A nanobody against a helix-turn-helix transcriptional regulator

Target, a helix-turn-helix regulator from Pseudomonadota: MQAQRVVAHNLRKLRVKRGISQEALAVDADIDRTYVSRLERGLENPTVAVLERLAGALSAQITDFFVRPRSGEKFPEPLRGGRKPSR

Starting nanobody: QVQLQESGGGLVQAGGSLRLSCAASGSISSGYSMGWYRQAPGKQREFVAISFTIRTRYAGSVKGRFTISRDNAKNTVYLQMNSLEPEDTAVYYCNVLTGFDDYWGQGTQVTVSA

Backbone model:
């Protein structure tokens, strides 16, 4: 699995688990809201510095972004209005 | 692996105050949040307040009346509940998030009489 997709997956999991909106996370991490959205879709290759700011804002550790999904766990795709993920 | 112990619940008349405490022990990473949820009889558990490193969040129904605070040296979170109303009656649960894991306390009963 590509590292960018693993980071995207874990970022979304950490954020949703904590009940933080993408907008609130962007404000707290001093990152553009559009960039946070693109990160969670696996469309960006973040720097270590960006990951550090995100971890701080989530009360998490930078290493949490690299936790591998369990074997067989589906990589989440963004849901599009009325569509289901193919996997 | 993480154990949580709530205290400070009880019976109080409307308009009164209570202070809840929750101490965490066990294996806790340096990056974690602590918070409070509550569940009234016949209702789903609902969010009350949470303390992140740089932000606190409150449910709209308690904002201005409840204050969450933390003592990181003791891994303890507090909930100061002022201006209590009968609708605040519930079992209050402490929650810790560390990494991807939730940990919950046994709950402490808060009862607000008219």
């Amino acid at each position: 699995m590509q590292a960018q997709r693993v980071v995207a997956h874990n970022l979304r999991k950490l954020r949703v688990k904590r009940g933080i909106s993408q907008e609130a996370l962007a404000v707290d991490a001093d990152i553009d809201r559009t960039y946070v959205s693109r990160l969670e879709r696996g469309l960006e290759n973040p720097t270590v510095a960006v990951l550090e700011r995100l971890a701080g804002a989530l009360s998490a550790q930078i290493t949490d972004f690299f936790v591998r999904p369990r074997s067989g766990e589906k990589f989440p795709e963004p849901l599009r209005g009325g569509r289901k993920p193919s996997r | 692996q993480v154990q949580l112990q709530e205290s400070g619940g009880g019976l109080v008349q409307a308009g009164g105050s209570l202070r809840l405490s929750c101490a965490a022990s066990g294996s806790i990473s340096s990056g974690y949040s602590m918070g409070w949820y509550r569940q009234a009889p016949g209702k789903q558990r609902e969010f009350v307040a949470i303390s992140f490193t740089i932000r606190t969040r409150y449910a709209g129904s308690v904002k201005g009346r409840f204050t969450i605070s933390r003592d990181n040296a003791k891994n303890t979170v507090y909930l100061q509940m002022n201006s209590l109303e009968p609708e605040d009656t519930a079992v209050y649960y402490c929650n810790v998030l560390t990494g991807f894991d939730d940990y919950w306390g046994q709950g402490t009963q808060v009862t607000v009489s008219a």

The site included the target's helical residues N10, K13, L14, K17, R18, A24, D28, G56 and D64, and its loop residues G19, I20, S59, Q61 and V67. All three nanobody CDR loops touched it, with CDR3's F100 lying against target N10, K13, L14, D64 and V67. Numbering is sequential along each chain, not by an antibody scheme, and every swap is in the nanobody. All structures and outcomes here are computational predictions, plausible guesses rather than measured results.

The first trial, R55Y, replaced a CDR2 arginine that rested against target D28 in a salt bridge. The variant scored far below the starting design and had no reliable pose. Tyrosine lacks the positive charge that complements aspartate, a likely cause.

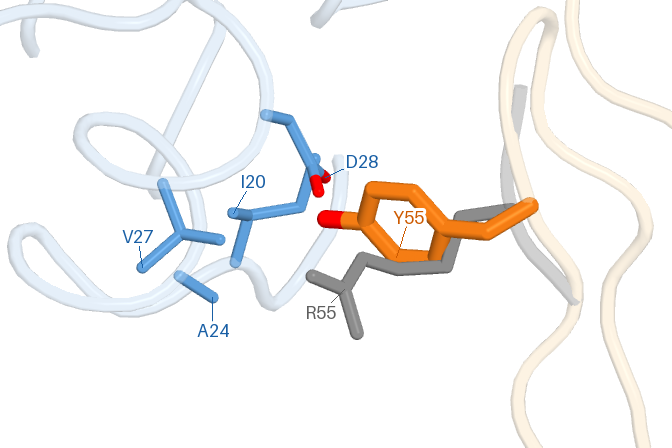
R55Y laid onto the earlier pose near target A24 and D28, with the old side chain gray, the new one orange and target residues blue. In every panel, a dashed line is a polar contact in that particular model; the text counts only contacts that most of the models share.

Y32N changed a CDR1 residue whose backbone hydrogen-bonded to that of target S59. Predicted affinity was essentially unchanged, and the starting design stayed. The pose shifted, but asparagine kept the bond, which evidently did not require an aromatic ring.

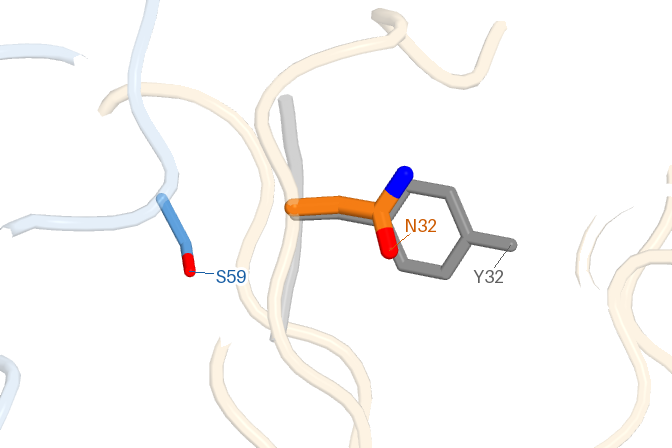
Y32N beside target S59.

In CDR2, T53 bonded to target S59 through both backbone and side chain. The swap T53S scored about level and was not adopted. Serine held only the backbone bond, while a shift brought nanobody F52 against target L58, perhaps in compensation.

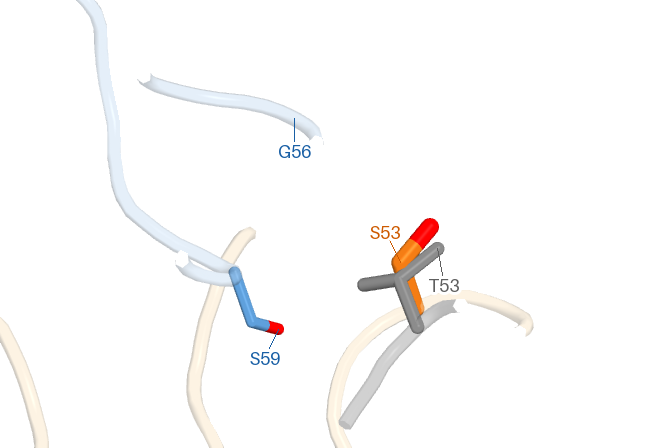
T53S with target G56 and S59.

Y32F was then paired with G99H. Y32 had its backbone bond to target S59, and the backbone of G99, in CDR3, bonded to target R18. Predicted affinity fell sharply. No dependable pose emerged, and the trial could not separate the two swaps.

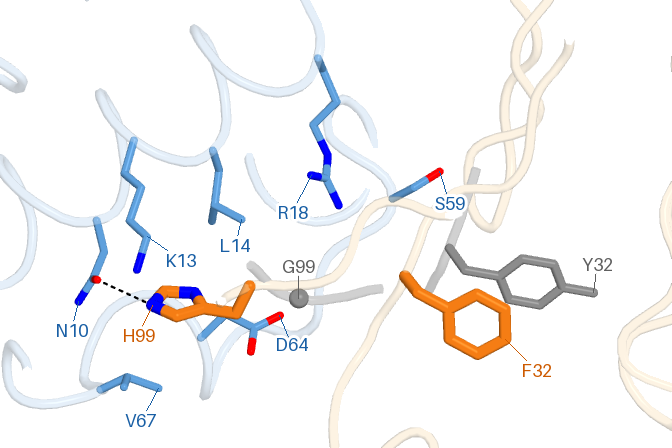
G99H and Y32F with target L14, R18, S59 and D64.

F52L altered a CDR2 ring lying against target R18 and I20. The modelled interface improved, making this the best design so far. Leucine kept those contacts, while nanobody R55 settled against target A24 and nanobody R57 against target G19 and I20. A smaller hydrophobic side chain may have let the loop sit closer.

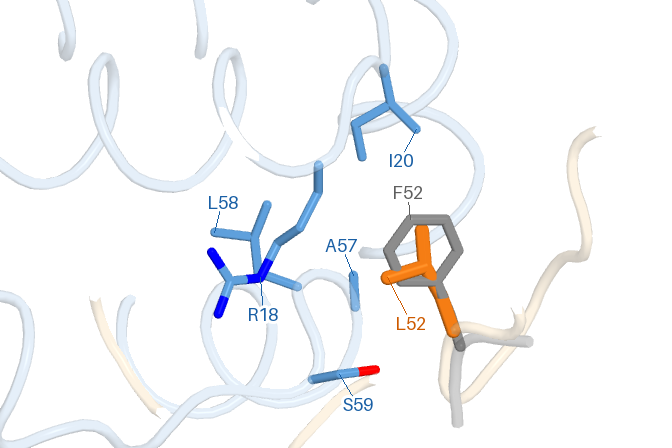
F52L among target R18, I20 and L58.

On this leucine background, G99Y put a ring on the residue whose backbone bonded to target R18. It was expected to reduce affinity greatly. The model could not place the nanobody with confidence, possibly because the ring had no room.

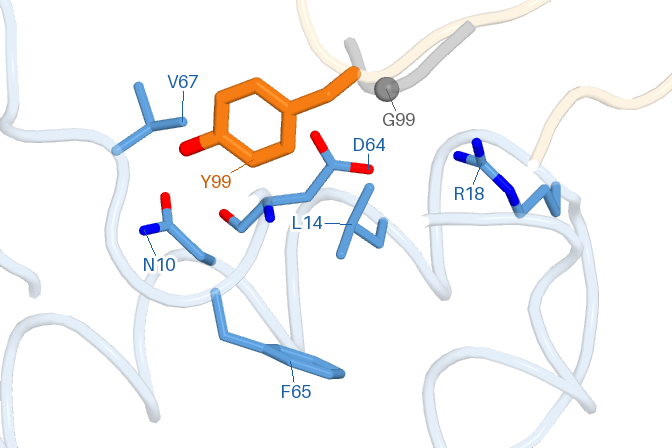
G99Y laid onto the earlier pose near target L14, R18 and D64.

G99Q tested a flexible, polar side chain at the same contact with target R18. This variant scored far below the best design so far, again without a trustworthy pose. The difficulty therefore seemed to extend beyond aromatic rings.

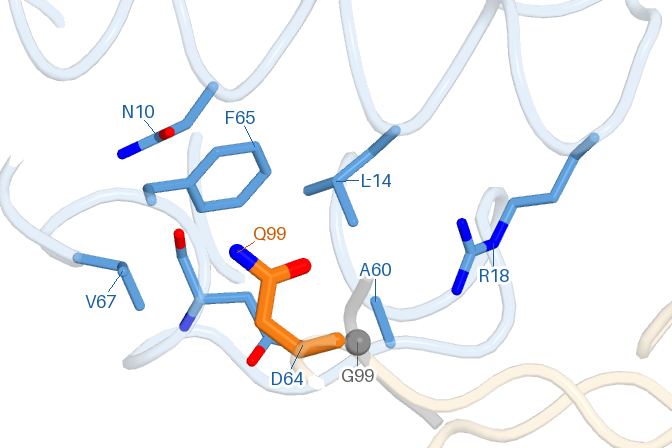
G99Q laid onto the earlier pose near target L14, R18 and D64.

R57E reversed the charge of a CDR2 arginine that bonded to the backbone of target R18 and G19 and lay along G19 and I20. Predicted affinity decreased. Glutamate made no lasting target contact, probably because it is shorter and cannot donate hydrogen bonds to backbone carbonyls.

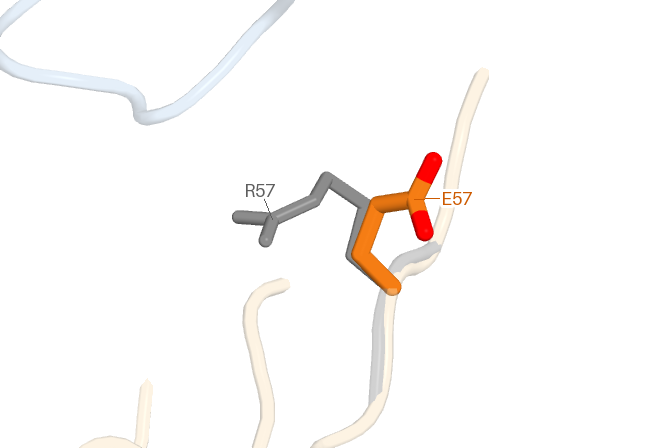
R57E, with the old binder laid onto the new pose and no target residue near enough to draw.

Y32T returned to the backbone pairing with target S59. The modelled interface deteriorated. Threonine only grazed S59, and CDR2 lost contacts too, including the bond from T53 to target G56. Branching next to the backbone may have disturbed a loop shape that tyrosine and asparagine both allowed.

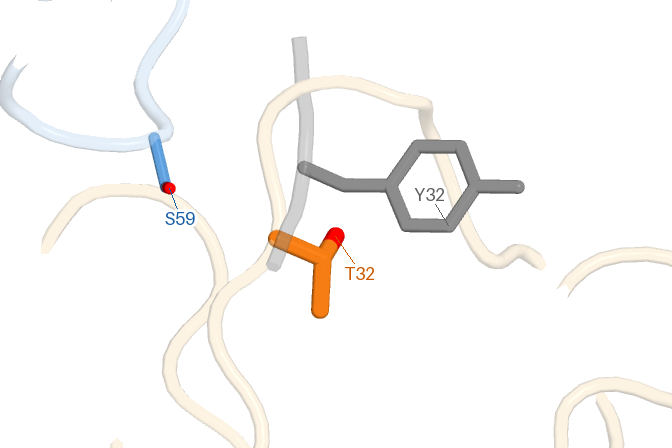
Y32T beside target S59.

The next trial combined S30G and L52V. S30, in CDR1, had only brushed target Q61, while L52 lay against target R18 and I20. The pair scored below the best design so far. Glycine's backbone bonded to Q61 and valine added target L58 to its neighbours, but nanobody I54 left target D28 and A57, and R57 came off target I20. Those losses may have outweighed the gains, though neither swap was isolated.

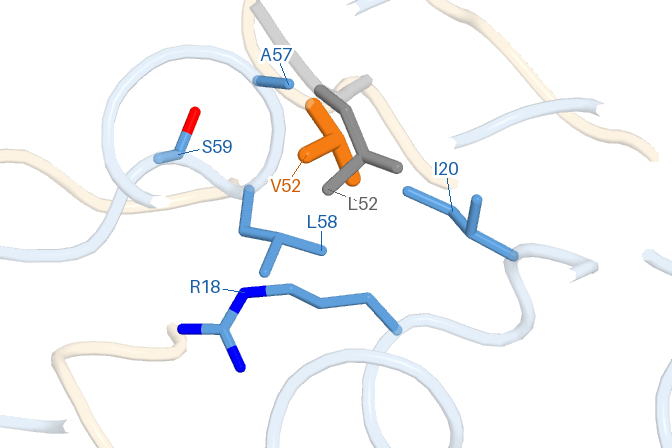
L52V near target R18, I20 and L58, with the old binder laid onto the new pose.

G99K placed a long, positive side chain where the backbone bonded to target R18. Predicted affinity dropped steeply, and no credible pose was found. With histidine, tyrosine, glutamine and lysine all faring similarly, the position probably needed glycine's small size or backbone freedom.

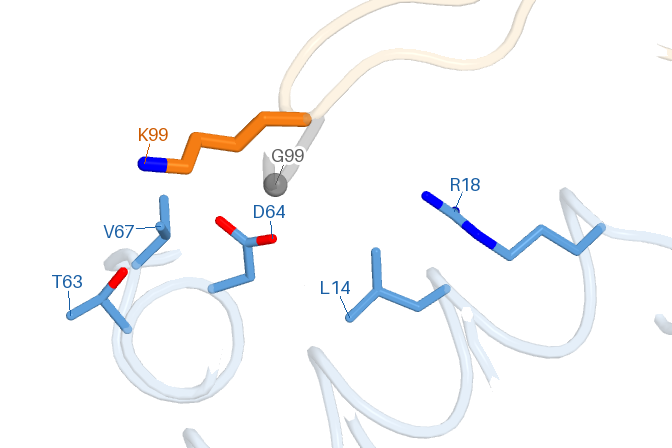
G99K with target L14, R18 and D64.

I54M and T98R came together. I54, in CDR2, touched target D28 and A57, whereas T98, in CDR3, had no stable partner. The pair was expected to enhance affinity and became the best design so far. Methionine touched only D28, and arginine found no stable partner either, so the contacts did not explain the gain.

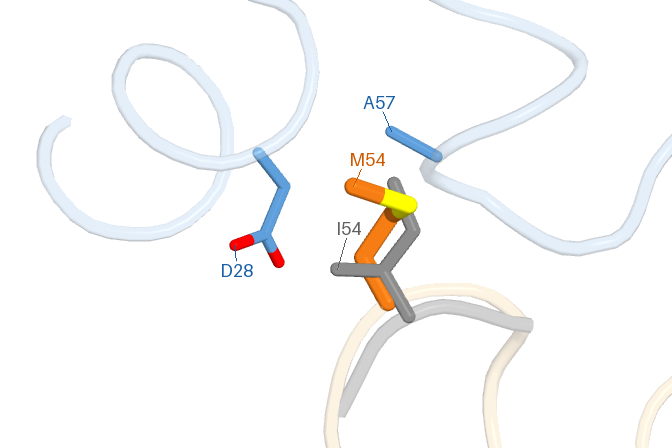
I54M with target D28 and A57.

From that design, M54A and L97E changed the methionine on target D28 and a CDR3 leucine lying against target K17 and R18. The score hardly moved, and neither swap was retained. Alanine still touched D28, and glutamate formed salt bridges with both basic residues. The pose shifted, bringing nanobody R98 to target Q61 and G99 to target S59, while Y32 and T53 lost their bonds to S59. Gains and losses apparently cancelled.

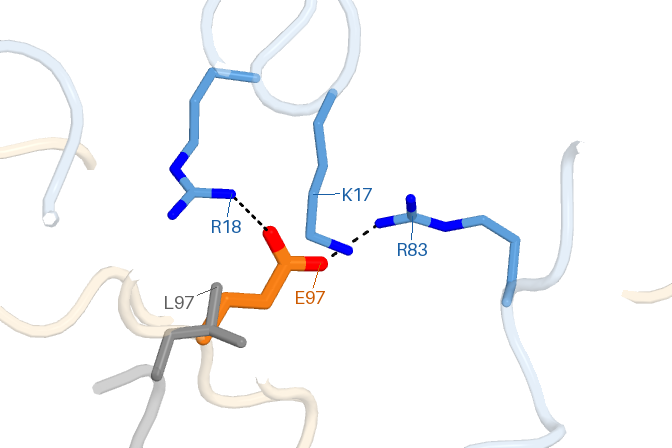
L97E with target K17 and R18.

G31S accompanied R55L. G31, in CDR1, skimmed target S59, A60 and Q61, while R55 bonded to the backbone of target A24 and formed the salt bridge with D28. The modelled interface deteriorated severely. In a shifted pose, serine bonded to Q61, but leucine merely touched D28 and neighbouring contacts gave way. The missing charge was a plausible cause, as with R55Y, although G31S may have contributed.

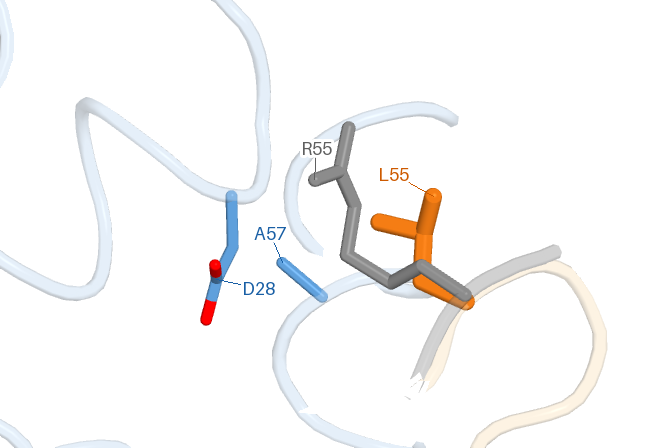
R55L near target D28 and A57, with the old binder laid onto the new pose.

L52N and D102R altered the leucine against target R18 and a CDR3 aspartate in a salt bridge with target K17. The variant scored far below the best design so far and lacked a convincing pose. Either the loss of hydrophobic surface or a positive charge facing K17 could have been responsible.

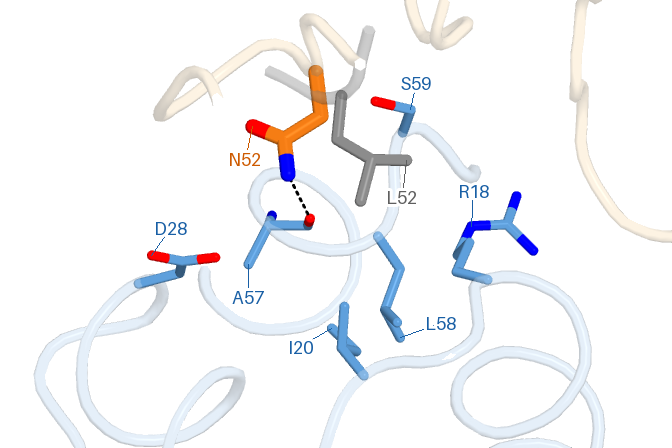
L52N among target R18, I20 and L58.

L97S, made alone, revisited the leucine against target K17 and R18. Predicted affinity increased, and this became the best design so far. Serine hydrogen-bonded to R18, nanobody R98 reached target Q61, and G99 took over the backbone pairing with target S59 from Y32. This resembled the rearrangement in the L97E variant, but T53 kept its hold on S59. A small polar residue may have let CDR3 move in without dislodging CDR2.

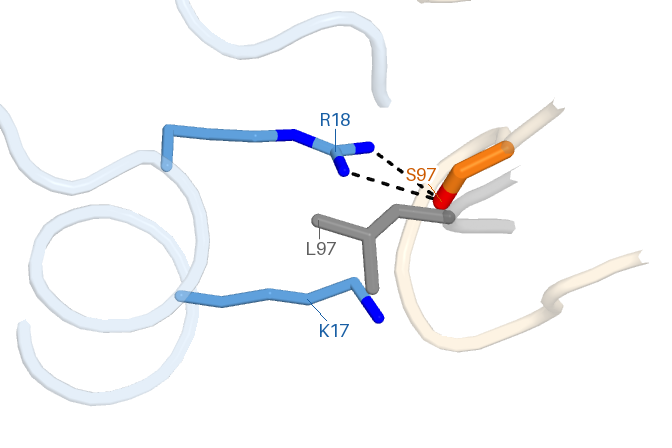
L97S with target K17 and R18.

Added to that design, G31L and R57Y changed a glycine in faint contact with target S59 and A60, and the arginine bonded to the backbone of target R18 and G19. They were expected to reduce affinity greatly. Leucine only grazed S59, while tyrosine touched target I20 and P85 and bonded to D28. The pose shifted, bringing nanobody framework residues Y37 and F47 onto the target and costing contacts at L52 and T53. Losing the arginine's backbone bonds may have mattered, but G31L could not be excluded.

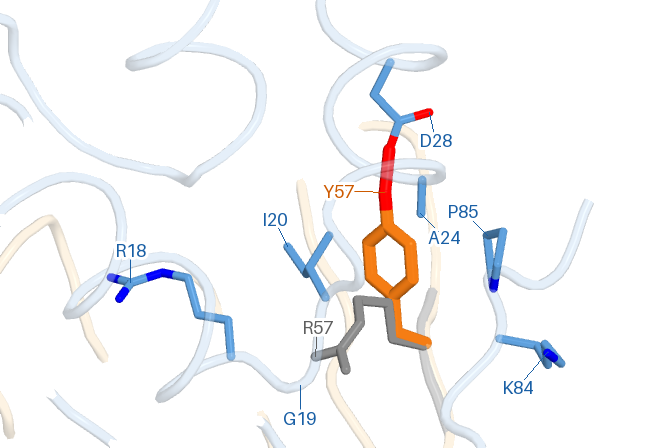
R57Y near target G19, I20, D28 and P85, with the old binder laid onto the new pose.

The best design overall carried F52L, I54M, L97S and T98R. It scored far above the start, with a confidently predicted interface.

Final nanobody: QVQLQESGGGLVQAGGSLRLSCAASGSISSGYSMGWYRQAPGKQREFVAISLTMRTRYAGSVKGRFTISRDNAKNTVYLQMNSLEPEDTAVYYCNVSRGFDDYWGQGTQVTVSA

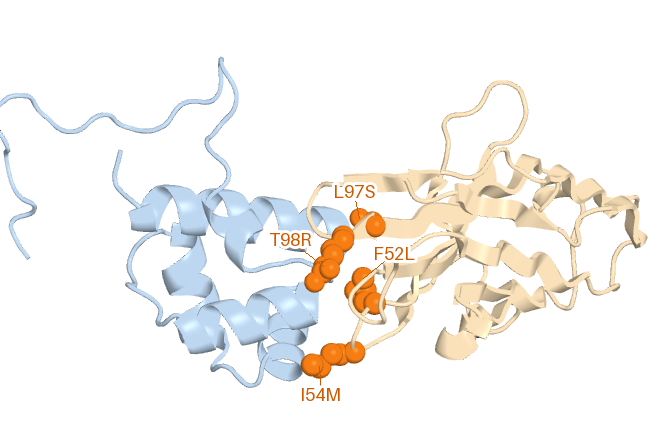
The final complex, with the target pale blue, the nanobody pale orange and the side chains changed from the start as orange spheres.

Against this target, the predictions favor a CDR2 with R55 paired to target D28, R57 bonded to the backbone of target R18 and G19, and a medium-sized hydrophobe, leucine, at 52 against target R18. T53 bonds to target G56 and S59, although serine was tolerated there. In CDR3 they favor a small hydrogen-bonding residue at 97 and glycine at 99, whose backbone meets target R18 and S59. F100 covers the patch around target L14 and D102 pairs with target K17, but F100 was never varied and D102 never alone. M54 and R98 were favored as a pair, with their separate contributions unknown. The predictions argue against large side chains at 99, threonine at 32, and giving up either CDR2 arginine.